Interviewer: The target is the HTH domain-containing protein from Ancylomarina, possibly just one domain of it: MKQIDFLEKRRQFIELAKKRATGTPKELATKFNIQERVLYRLLESLRTDGLEFRYCRTIRSYYIDE

The starting antibody Fv, numbered sequentially along each chain, is: VH: QVQLVQSGAEVKKPGSSVKVSCKASGGTISSMAISWVRQAPGQGLEWMGWIYPIFDVINYAQKFQGRVIITADESSNTAYMELNSLKSEDTAVYYCAKLNLLLLIKVENGKSGIKNIWGQGTMVTVSS VL: DIVLTQTPLSLPVSLGDQASISCRSSQSLLLSDGFSSLHWYLQKPGQSPKLLIYKVSKRASGVPDRFSGSGSGTDFTLKISRVEAEDLGVYFCSQASKNLPITFGAGTKLELK

This is the structural model for those sequences.
Amino acid sequence: MKQIDFLEKRRQFIELAKKRATGTPKELATKFNIQERVLYRLLESLRTDGLEFRYCRTIRSYYIDE
Amino acid sequence: QVQLVQSGAEVKKPGSSVKVSCKASGGTISSMAISWVRQAPGQGLEWMGWIYPIFDVINYAQKFQGRVIITADESSNTAYMELNSLKSEDTAVYYCAKLNLLLLIKVENGKSGIKNIWGQGTMVTVSS
Amino acid sequence: DIVLTQTPLSLPVSLGDQASISCRSSQSLLLSDGFSSLHWYLQKPGQSPKLLIYKVSKRASGVPDRFSGSGSGTDFTLKISRVEAEDLGVYFCSQASKNLPITFGAGTKLELK
């Protein structure tokens, strides 16, 4: 993945999570055209950078509390 | 908590190579953006390049293109920087640093501020 | 490459003084989303650099509120309201954007008179 692509996916995740519109992990991985295990590593990298977010099964989305 | 521990000081002759290691603990190296930055004695900081293994990203500053090789080994949780064809001007402290990529985007999250993690530095002296 | 010019290069102070350090960028660091990628590091003697201020004005974890950052576009300032002995060292501004390389200013040494 080129440098710009992963930065853009990290940014896109954050925007979608703020709007509670990521979908399920599988759906999000499909949207990003990556494997689900790569998505979890991307999410781990965001948490390692200090971004706090959670997954809610009821709304079927990741979300960031503001 | 993430920590980066670097290999020890080295003395090298001109024309040789040096390979500095940067071992991560408290996190997985493949999920980190690891930069290499050097500082000549009494001088400022110079970014050499970086690696983000999970995304197969490696970039070098133009000044070092062709002389620097940055790699990572998931099994040992260690990043490496190799600098070839050493000159006396390459005498410096070499740092690895975990870049917090939230610095690159407009995001607010949590009460705690962001921090970057730097290794302790590795002195490389190039002298005949 | 984006060049960062710091002034002054040396800043002699007495403890308790207010200190001000300038960083000027050769290109605007303002992105289309209103974000500016300008950061400040402190390197104390014998230590590795540590992030002090990020995104112009936000304090990194554990940084006291006597440190403040301001500016936009090409002109940025770091202020210390009351210098303490632990604040002595070299201050670097840095830019990190989507375009590489990451660059640093030459540094400002904050030292006792």
């Amino acid at each position: 993945m080129k440098q710009i692509d992963f930065l853009e996916k990290r940014r896109q995740f954050i925007e979608l999570a703020k709007k509670r519109a990521t979908g399920t992990p599988k759906e999000l991985a499909t949207k990003f055209n990556i494997q689900e295990r790569v998505l979890y590593r991307l999410l781990e990298s965001l948490r390692t950078d200090g971004l706090e977010f959670r997954y809610c099964r009821t709304i079927r989305s990741y979300y960031i509390d503001e | 908590q993430v920590q980066l521990v670097q290999s020890g000081a080295e003395v090298k002759k001109p024309g040789s190579s040096v390979k500095v290691s940067c071992k991560a603990s408290g996190g997985t190296i493949s999920s980190m953006a690891i930069s290499w930055v050097r500082q000549a004695p009494g001088q400022g900081l110079e970014w050499m390049g970086w690696i983000y293994p999970i995304f197969d990203v490696i970039n070098y500053a133009q000044k070092f293109q062709g002389r620097v090789i940055i790699t990572a080994d998931e099994s040992s949780n260690t990043a490496y920087m190799e600098l070839n064809s050493l000159k006396s001007e390459d005498t410096a402290v070499y740092y690895c640093a975990k870049l917090n990529l939230l610095l690159l985007i407009k995001v607010e999250n949590g009460k705690s501020g962001i921090k970057n993690i730097w290794g302790q530095g590795t002195m490389v002296t190039v002298s005949s | 490459d984006i060049v960062l010019t710091q002034t002054p290069l040396s800043l002699p102070v007495s403890l308790g003084d207010q200190a001000s350090i300038s960083c000027r960028s050769s290109q605007s660091l303002l992105l289309s989303d209103g974000f500016s990628s300008l950061h400040w590091y402190l390197q104390k003697p014998g230590q590795s650099p540590k992030l002090l201020i990020y995104k112009v004005s936000k304090r990194a974890s554990g940084v006291p509120d006597r440190f403040s950052g301001s500016g936009s576009g090409t002109d940025f300032t770091l202020k210390i309201s009351r210098v303490e002995a632990e604040d002595l060292g070299v201050y670097f501004c840095s830019q990190a954007s989507k375009n590489l390389p990451i660059t640093f200013g030459a540094g400002t040494k904050l030292e006792l008179k």

Designer: All structures and binding effects here are computed predictions, not measurements.

Interviewer: Does L:K98Y, in light-chain CDR-L3, make a better binder than the start?

Designer: No, they're predicted to be on par. L:Lys98 has no steady contact, and tyrosine only grazes the target's Gln3. New hydrogen bonds elsewhere bring no clear benefit, so the start remains our reference.

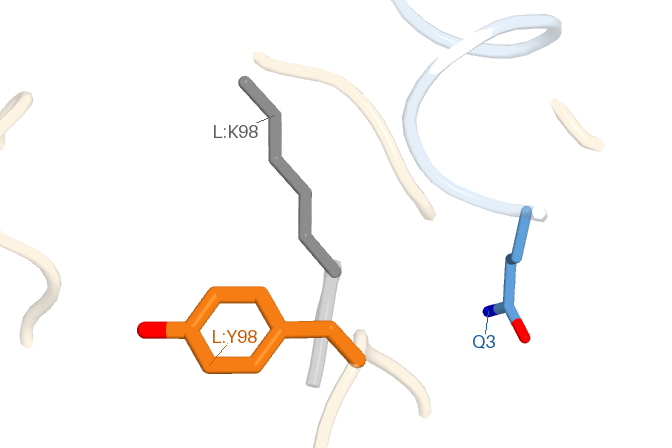
L:K98Y near Gln3, with the old side chain gray, the new one orange and target residues blue. In every panel, a dashed line is a polar contact in that particular model; the text goes by what most predictions agree on, which may be fewer bonds.

Interviewer: Which binds more strongly, H:Y52W in heavy-chain CDR-H2 or the reference?

Designer: Neither; they look equivalent in the predictions. H:Tyr52 rests against the target's helical Phe6. The larger tryptophan also reaches Leu7, apparently to little advantage, so tyrosine stays.

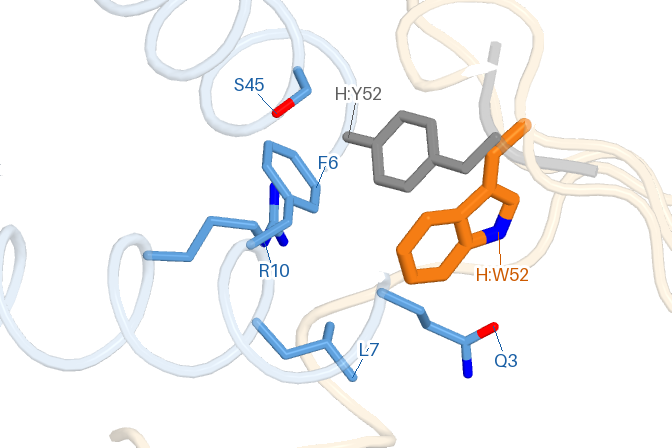
H:Y52W with target residues Phe6, Leu7 and Arg10.

Interviewer: Does L:D33E, in CDR-L1, reduce affinity?

Designer: No, it raises predicted affinity and becomes the reference. Glutamate carries the same charge on a longer arm, but neither residue touches the target steadily. H:Ile105 gains contact with target Leu7, though the contacts don't clearly explain the improvement.

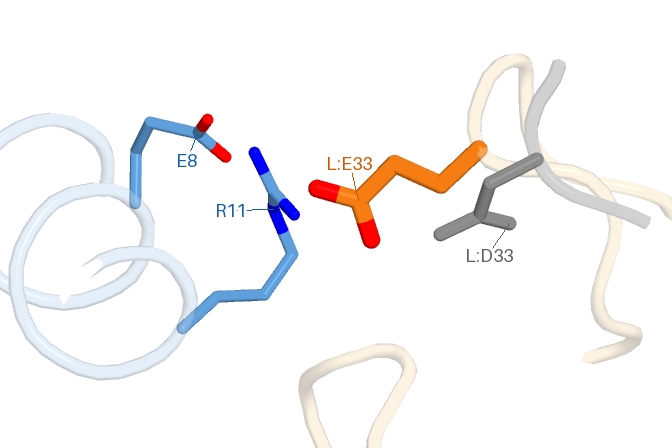
L:D33E near target Glu8 and Arg11, with the old binder laid onto the new pose.

Interviewer: How do you rate H:F55M, in CDR-H2?

Designer: Harmful, most likely, by the predictions, so it is dropped. H:Phe55 lies against the target's Phe6 and Leu42. Methionine keeps only Phe6, and H:Trp50 loses target Gln3. A broad ring probably suits this hydrophobic patch better than a flexible chain.

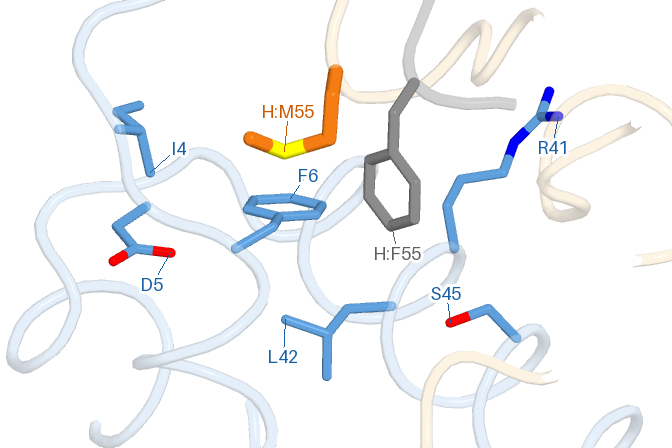
H:F55M with target residues Phe6, Arg41 and Leu42.

Interviewer: Does H:L101W, in CDR-H3, make a better binder?

Designer: No, it's predicted to be far poorer, and leucine stays. H:Leu101 nestles against target Phe6, Leu7 and Arg10 while its backbone hydrogen-bonds to Asp49. With tryptophan, no reliable pose emerges. The double ring may be too bulky here.

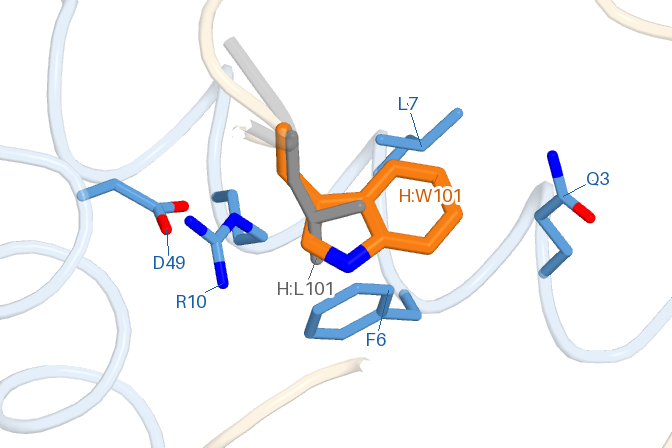
H:L101W with target residues Phe6, Leu7, Arg10 and Asp49.

Interviewer: How does H:Y52D rank against the reference?

Designer: Their predicted binding looks equivalent, so the reference holds. Aspartate gives up tyrosine's Phe6 contact and a hydrogen bond to target Ser45, but forms a salt bridge with target Arg10. With smaller contacts changing elsewhere, the trade seems about even.

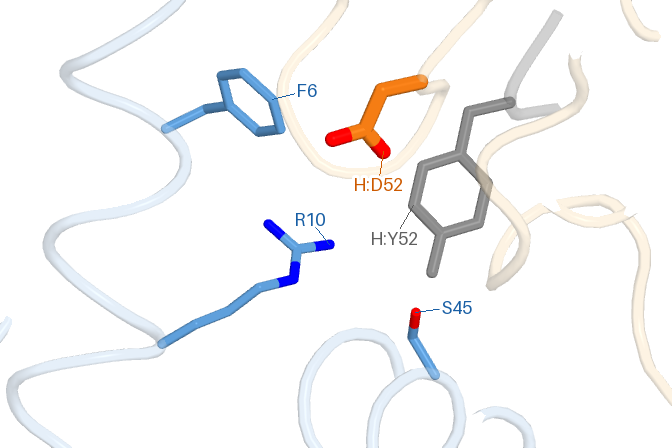
H:Y52D with target residues Phe6, Arg10 and Ser45.

Interviewer: Does H:N100G/H:E108V, both in CDR-H3, reduce affinity?

Designer: Yes, predicted affinity falls sharply, and neither edit is kept. H:Asn100 sits against target Asp49 and hydrogen-bonds to its backbone, whereas H:Glu108 only brushes Lys18. The variant has no trustworthy pose. Glycine removes that bonding side chain and may loosen the loop, but I can't separate its effect from valine's.

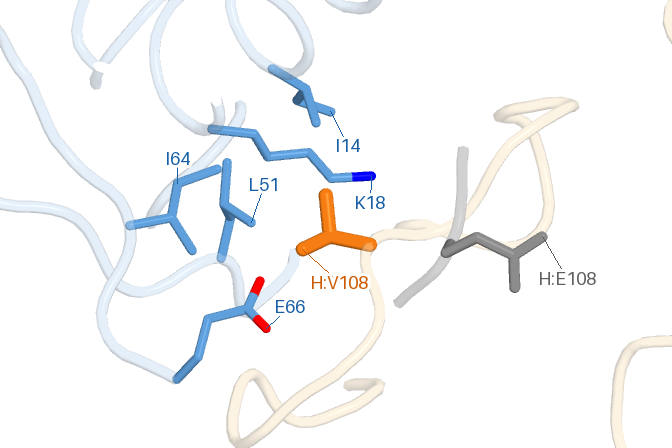
H:E108V with target residues Ile14, Lys18 and Leu51.

Interviewer: What is your rating of H:I105Y/L:K98Y, in CDR-H3 and CDR-L3?

Designer: Most likely beneficial for predicted binding, and both enter the reference. H:Ile105 touches target Leu7 and Arg11. Tyrosine spreads along that helix over Arg10, Arg11 and Ile14, and hydrogen-bonds to Leu7's backbone. L:Lys98, by now touching target Ile4, becomes a tyrosine against Arg11.

The pose shifts, costing H:Lys98 its salt bridge with target Asp49. Rings can lie well against arginines, which may explain the gain. L:K98Y was neutral alone, hinting at H:Tyr105, but the two could cooperate.

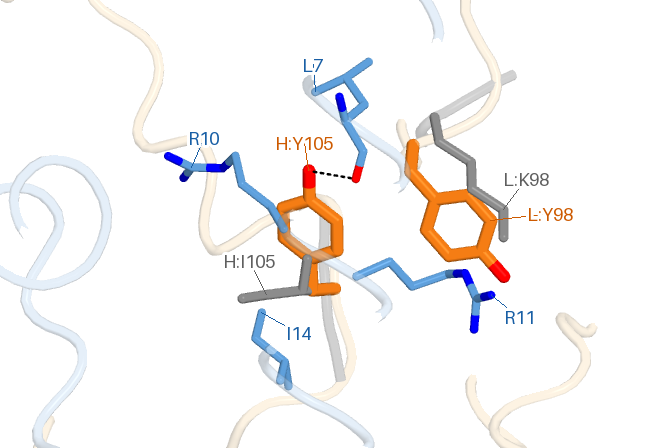
H:I105Y/L:K98Y with target Leu7, Arg10, Arg11 and Ile14, the old binder laid onto the new pose.

Interviewer: Is H:Y52E/H:I54P, both in CDR-H2, a better binder?

Designer: Yes, it's predicted to be far better and becomes the reference. H:Glu52 exchanges tyrosine's Phe6 contact for Leu7 and a salt bridge with Arg10. H:Pro54 keeps isoleucine's contact with target Arg41 and adds a backbone hydrogen bond to it. The backbone of H:Pro53 bonds to Arg10, H:Lys98 regains Asp49, and H:Phe55 moves from Leu42 toward Val38.

Aspartate's bridge to Arg10 brought no net gain earlier, so glutamate's reach, proline's stiffening of the loop, or both may matter.

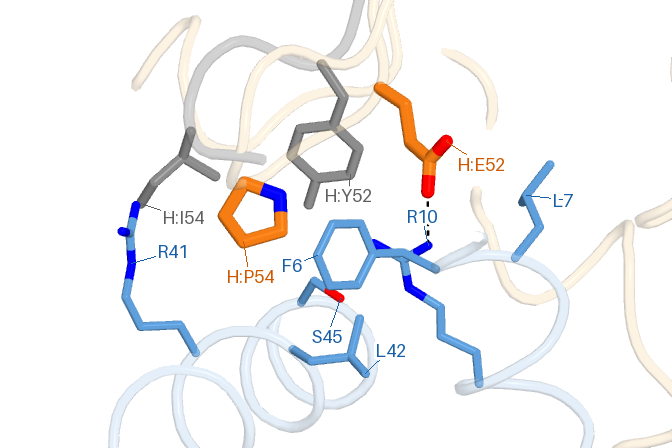
H:Y52E/H:I54P with target residues Phe6, Leu7, Arg10 and Arg41.

Interviewer: Which binds more strongly, the reference or H:V57L/H:Y105H?

Designer: The reference, by a wide predicted margin, so it stays. In CDR-H2, H:Val57 rests on target Phe6, while leucine merely skims Gln3 and Asp5. H:Tyr105 now covers Leu7, Arg10, Arg11, Ile14 and Leu46. The smaller, more polar histidine loses Arg11, Leu46 and the hydrogen bond. Either edit could be responsible.

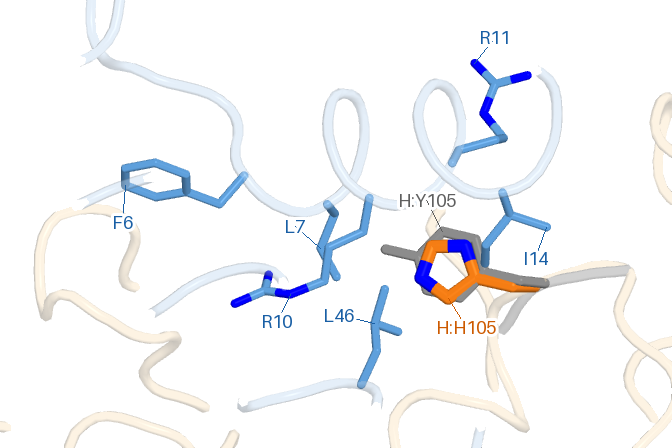
H:Y105H with target residues Leu7, Arg10, Arg11, Ile14 and Leu46.

Interviewer: Does H:Y105F reduce affinity?

Designer: No, it leaves predicted affinity about as is, and tyrosine stays. Phenylalanine lacks the hydrogen bond to target Leu7 but covers the same residues. Although some CDR-H2 contacts also rearrange, this suggests the ring matters more than its hydroxyl.

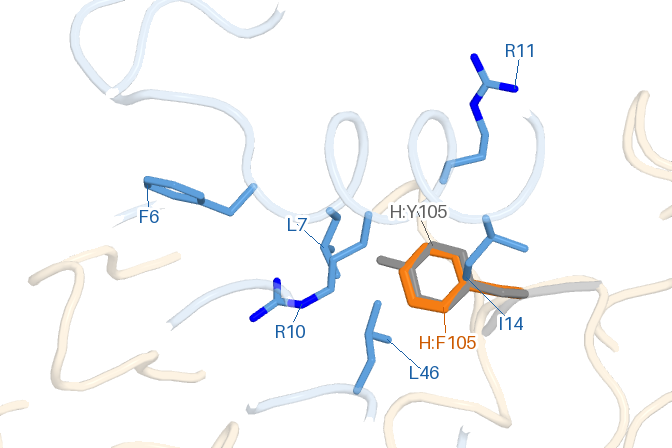
H:Y105F with target residues Leu7, Arg10, Arg11, Ile14 and Leu46.

Interviewer: How would you rate H:Y105R/L:Y98L?

Designer: Most likely very harmful, according to the predictions, so both are discarded. Of tyrosine's broad footprint, H:Arg105 retains only target Arg11, placing positive charge beside positive charge. L:Leu98 leaves Arg11 for Leu7. Repulsion and the loss of both rings plausibly contribute, in unknown shares.

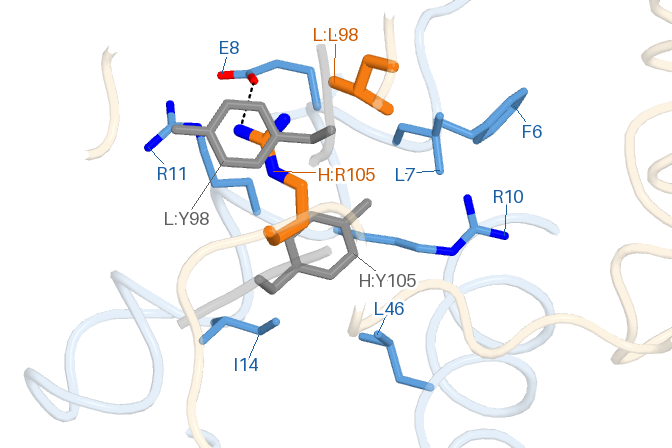
H:Y105R/L:Y98L with target residues Leu7, Arg10, Arg11 and Ile14.

Interviewer: Does H:E52R give a better binder?

Designer: No, a far poorer one in the predictions, so glutamate stays. Arginine still touches target Leu7 but swaps the Arg10 salt bridge for one with Asp5. H:Trp50 loses Leu7 and H:Val57 loses Phe6. Since aromatic and acidic residues are tolerated here, positive charge near Arg10 is the likely problem.

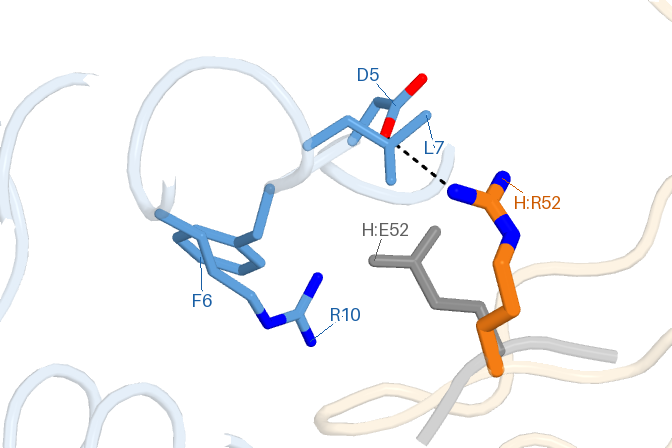
H:E52R with target residues Asp5, Phe6, Leu7 and Arg10.

Interviewer: Where does H:L102Y/H:V107G, both in CDR-H3, rank against the reference?

Designer: The reference is predicted to bind much more strongly and is retained. H:Leu102 lies against target Asp49 and the following loop residues Gly50 and Leu51, while H:Val107 touches Ile14 and Leu51. Tyrosine only grazes Leu7, and glycine makes no steady contact. The pose shifts, and CDR-H2 loses backbone bonds to Arg10 and Arg41. Either edit might unseat CDR-H3.

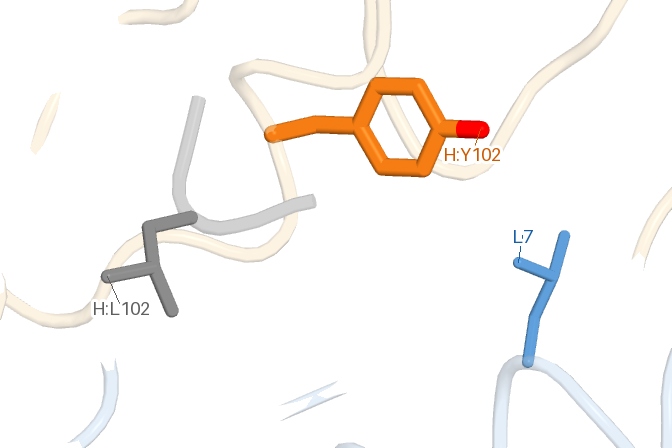
H:L102Y near target Leu7, with the old binder laid onto the new pose.

Interviewer: Does H:L102Y/H:Y105F reduce affinity?

Designer: Yes, predicted affinity drops steeply, and the reference stands. H:Tyr102 keeps leucine's contacts and adds hydrogen bonds to the backbone of target Gly50 and Leu51. H:Phe105 loses Leu46 and the bond to Leu7. Because H:Y105F alone is neutral, suspicion falls on H:L102Y or the combination, but the contacts don't explain so large a loss.

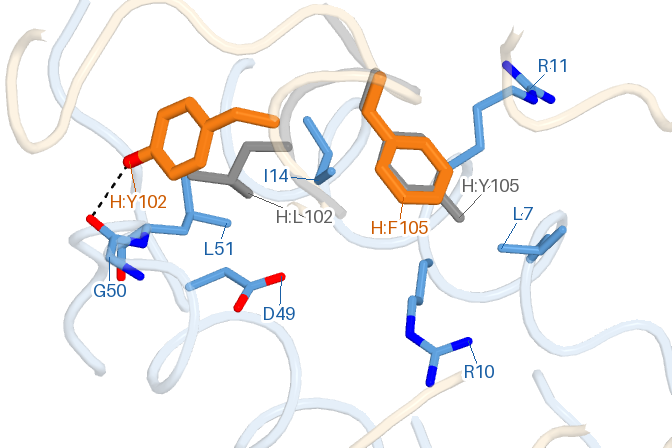
H:L102Y/H:Y105F with target residues Leu7, Arg11, Asp49, Gly50 and Leu51.

Interviewer: How do you rate H:W50F/H:N100R, in CDR-H2 and CDR-H3?

Designer: Very harmful, most likely, to predicted binding, so neither is kept. H:Trp50 touches target Leu7, but the smaller phenylalanine finds no steady partner. Arginine might seem suited to target Asp49, yet it only brushes that residue and Gln3, losing asparagine's backbone hydrogen bond. The pose shifts, and either edit could be the cause.

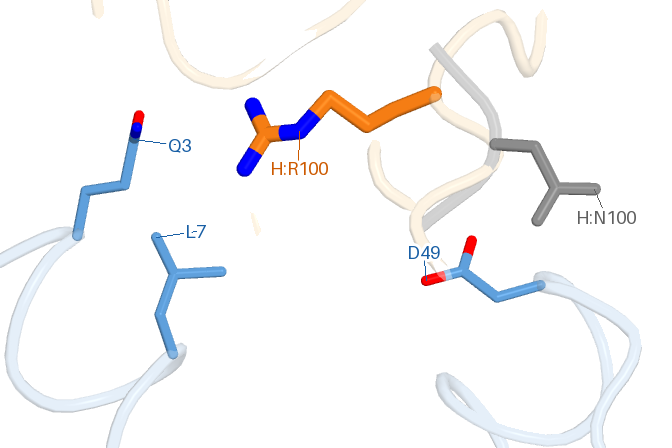
H:N100R with target residues Gln3, Leu7 and Asp49.

Interviewer: Which design is best overall?

Designer: The one carrying H:Y52E/H:I54P/H:I105Y/L:D33E/L:K98Y. It is predicted to bind far better than the start, with a confidently modelled interface: VH: QVQLVQSGAEVKKPGSSVKVSCKASGGTISSMAISWVRQAPGQGLEWMGWIEPPFDVINYAQKFQGRVIITADESSNTAYMELNSLKSEDTAVYYCAKLNLLLLYKVENGKSGIKNIWGQGTMVTVSS VL: DIVLTQTPLSLPVSLGDQASISCRSSQSLLLSEGFSSLHWYLQKPGQSPKLLIYKVSKRASGVPDRFSGSGSGTDFTLKISRVEAEDLGVYFCSQASYNLPITFGAGTKLELK

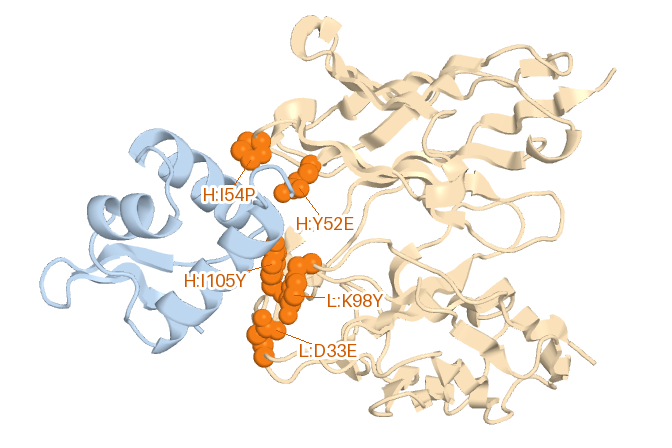
The final complex, with the target pale blue, the binder pale orange and side chains that differ from the start as orange spheres.

Interviewer: What does this target want from a binder?

Designer: The predictions favor hydrophobic cover and acidic partners along the target helix running from Phe6 to Ile14. That means a large ring, tyrosine or phenylalanine, at H:105, with H:Phe55 and H:Val57 on Phe6 and H:Trp50 on Leu7. H:Glu52 pairs with Arg10, and its companion H:Pro54 meets Arg41. Arg11 is flanked by L:Tyr98 and L:Glu33, which forms a salt bridge in the final pose despite also lying near target Glu15.

Around target Asp49 to Leu51, they favor keeping positive H:Lys98, hydrogen-bonding H:Asn100 and the aliphatic H:Leu101, H:Leu102 and H:Val107.

They disfavor positive charge facing Arg10 or Arg11, bulky rings at H:101 or H:102, methionine at H:55, and replacing H:Asn100. Several of these preferences rest on paired edits and are correspondingly less certain.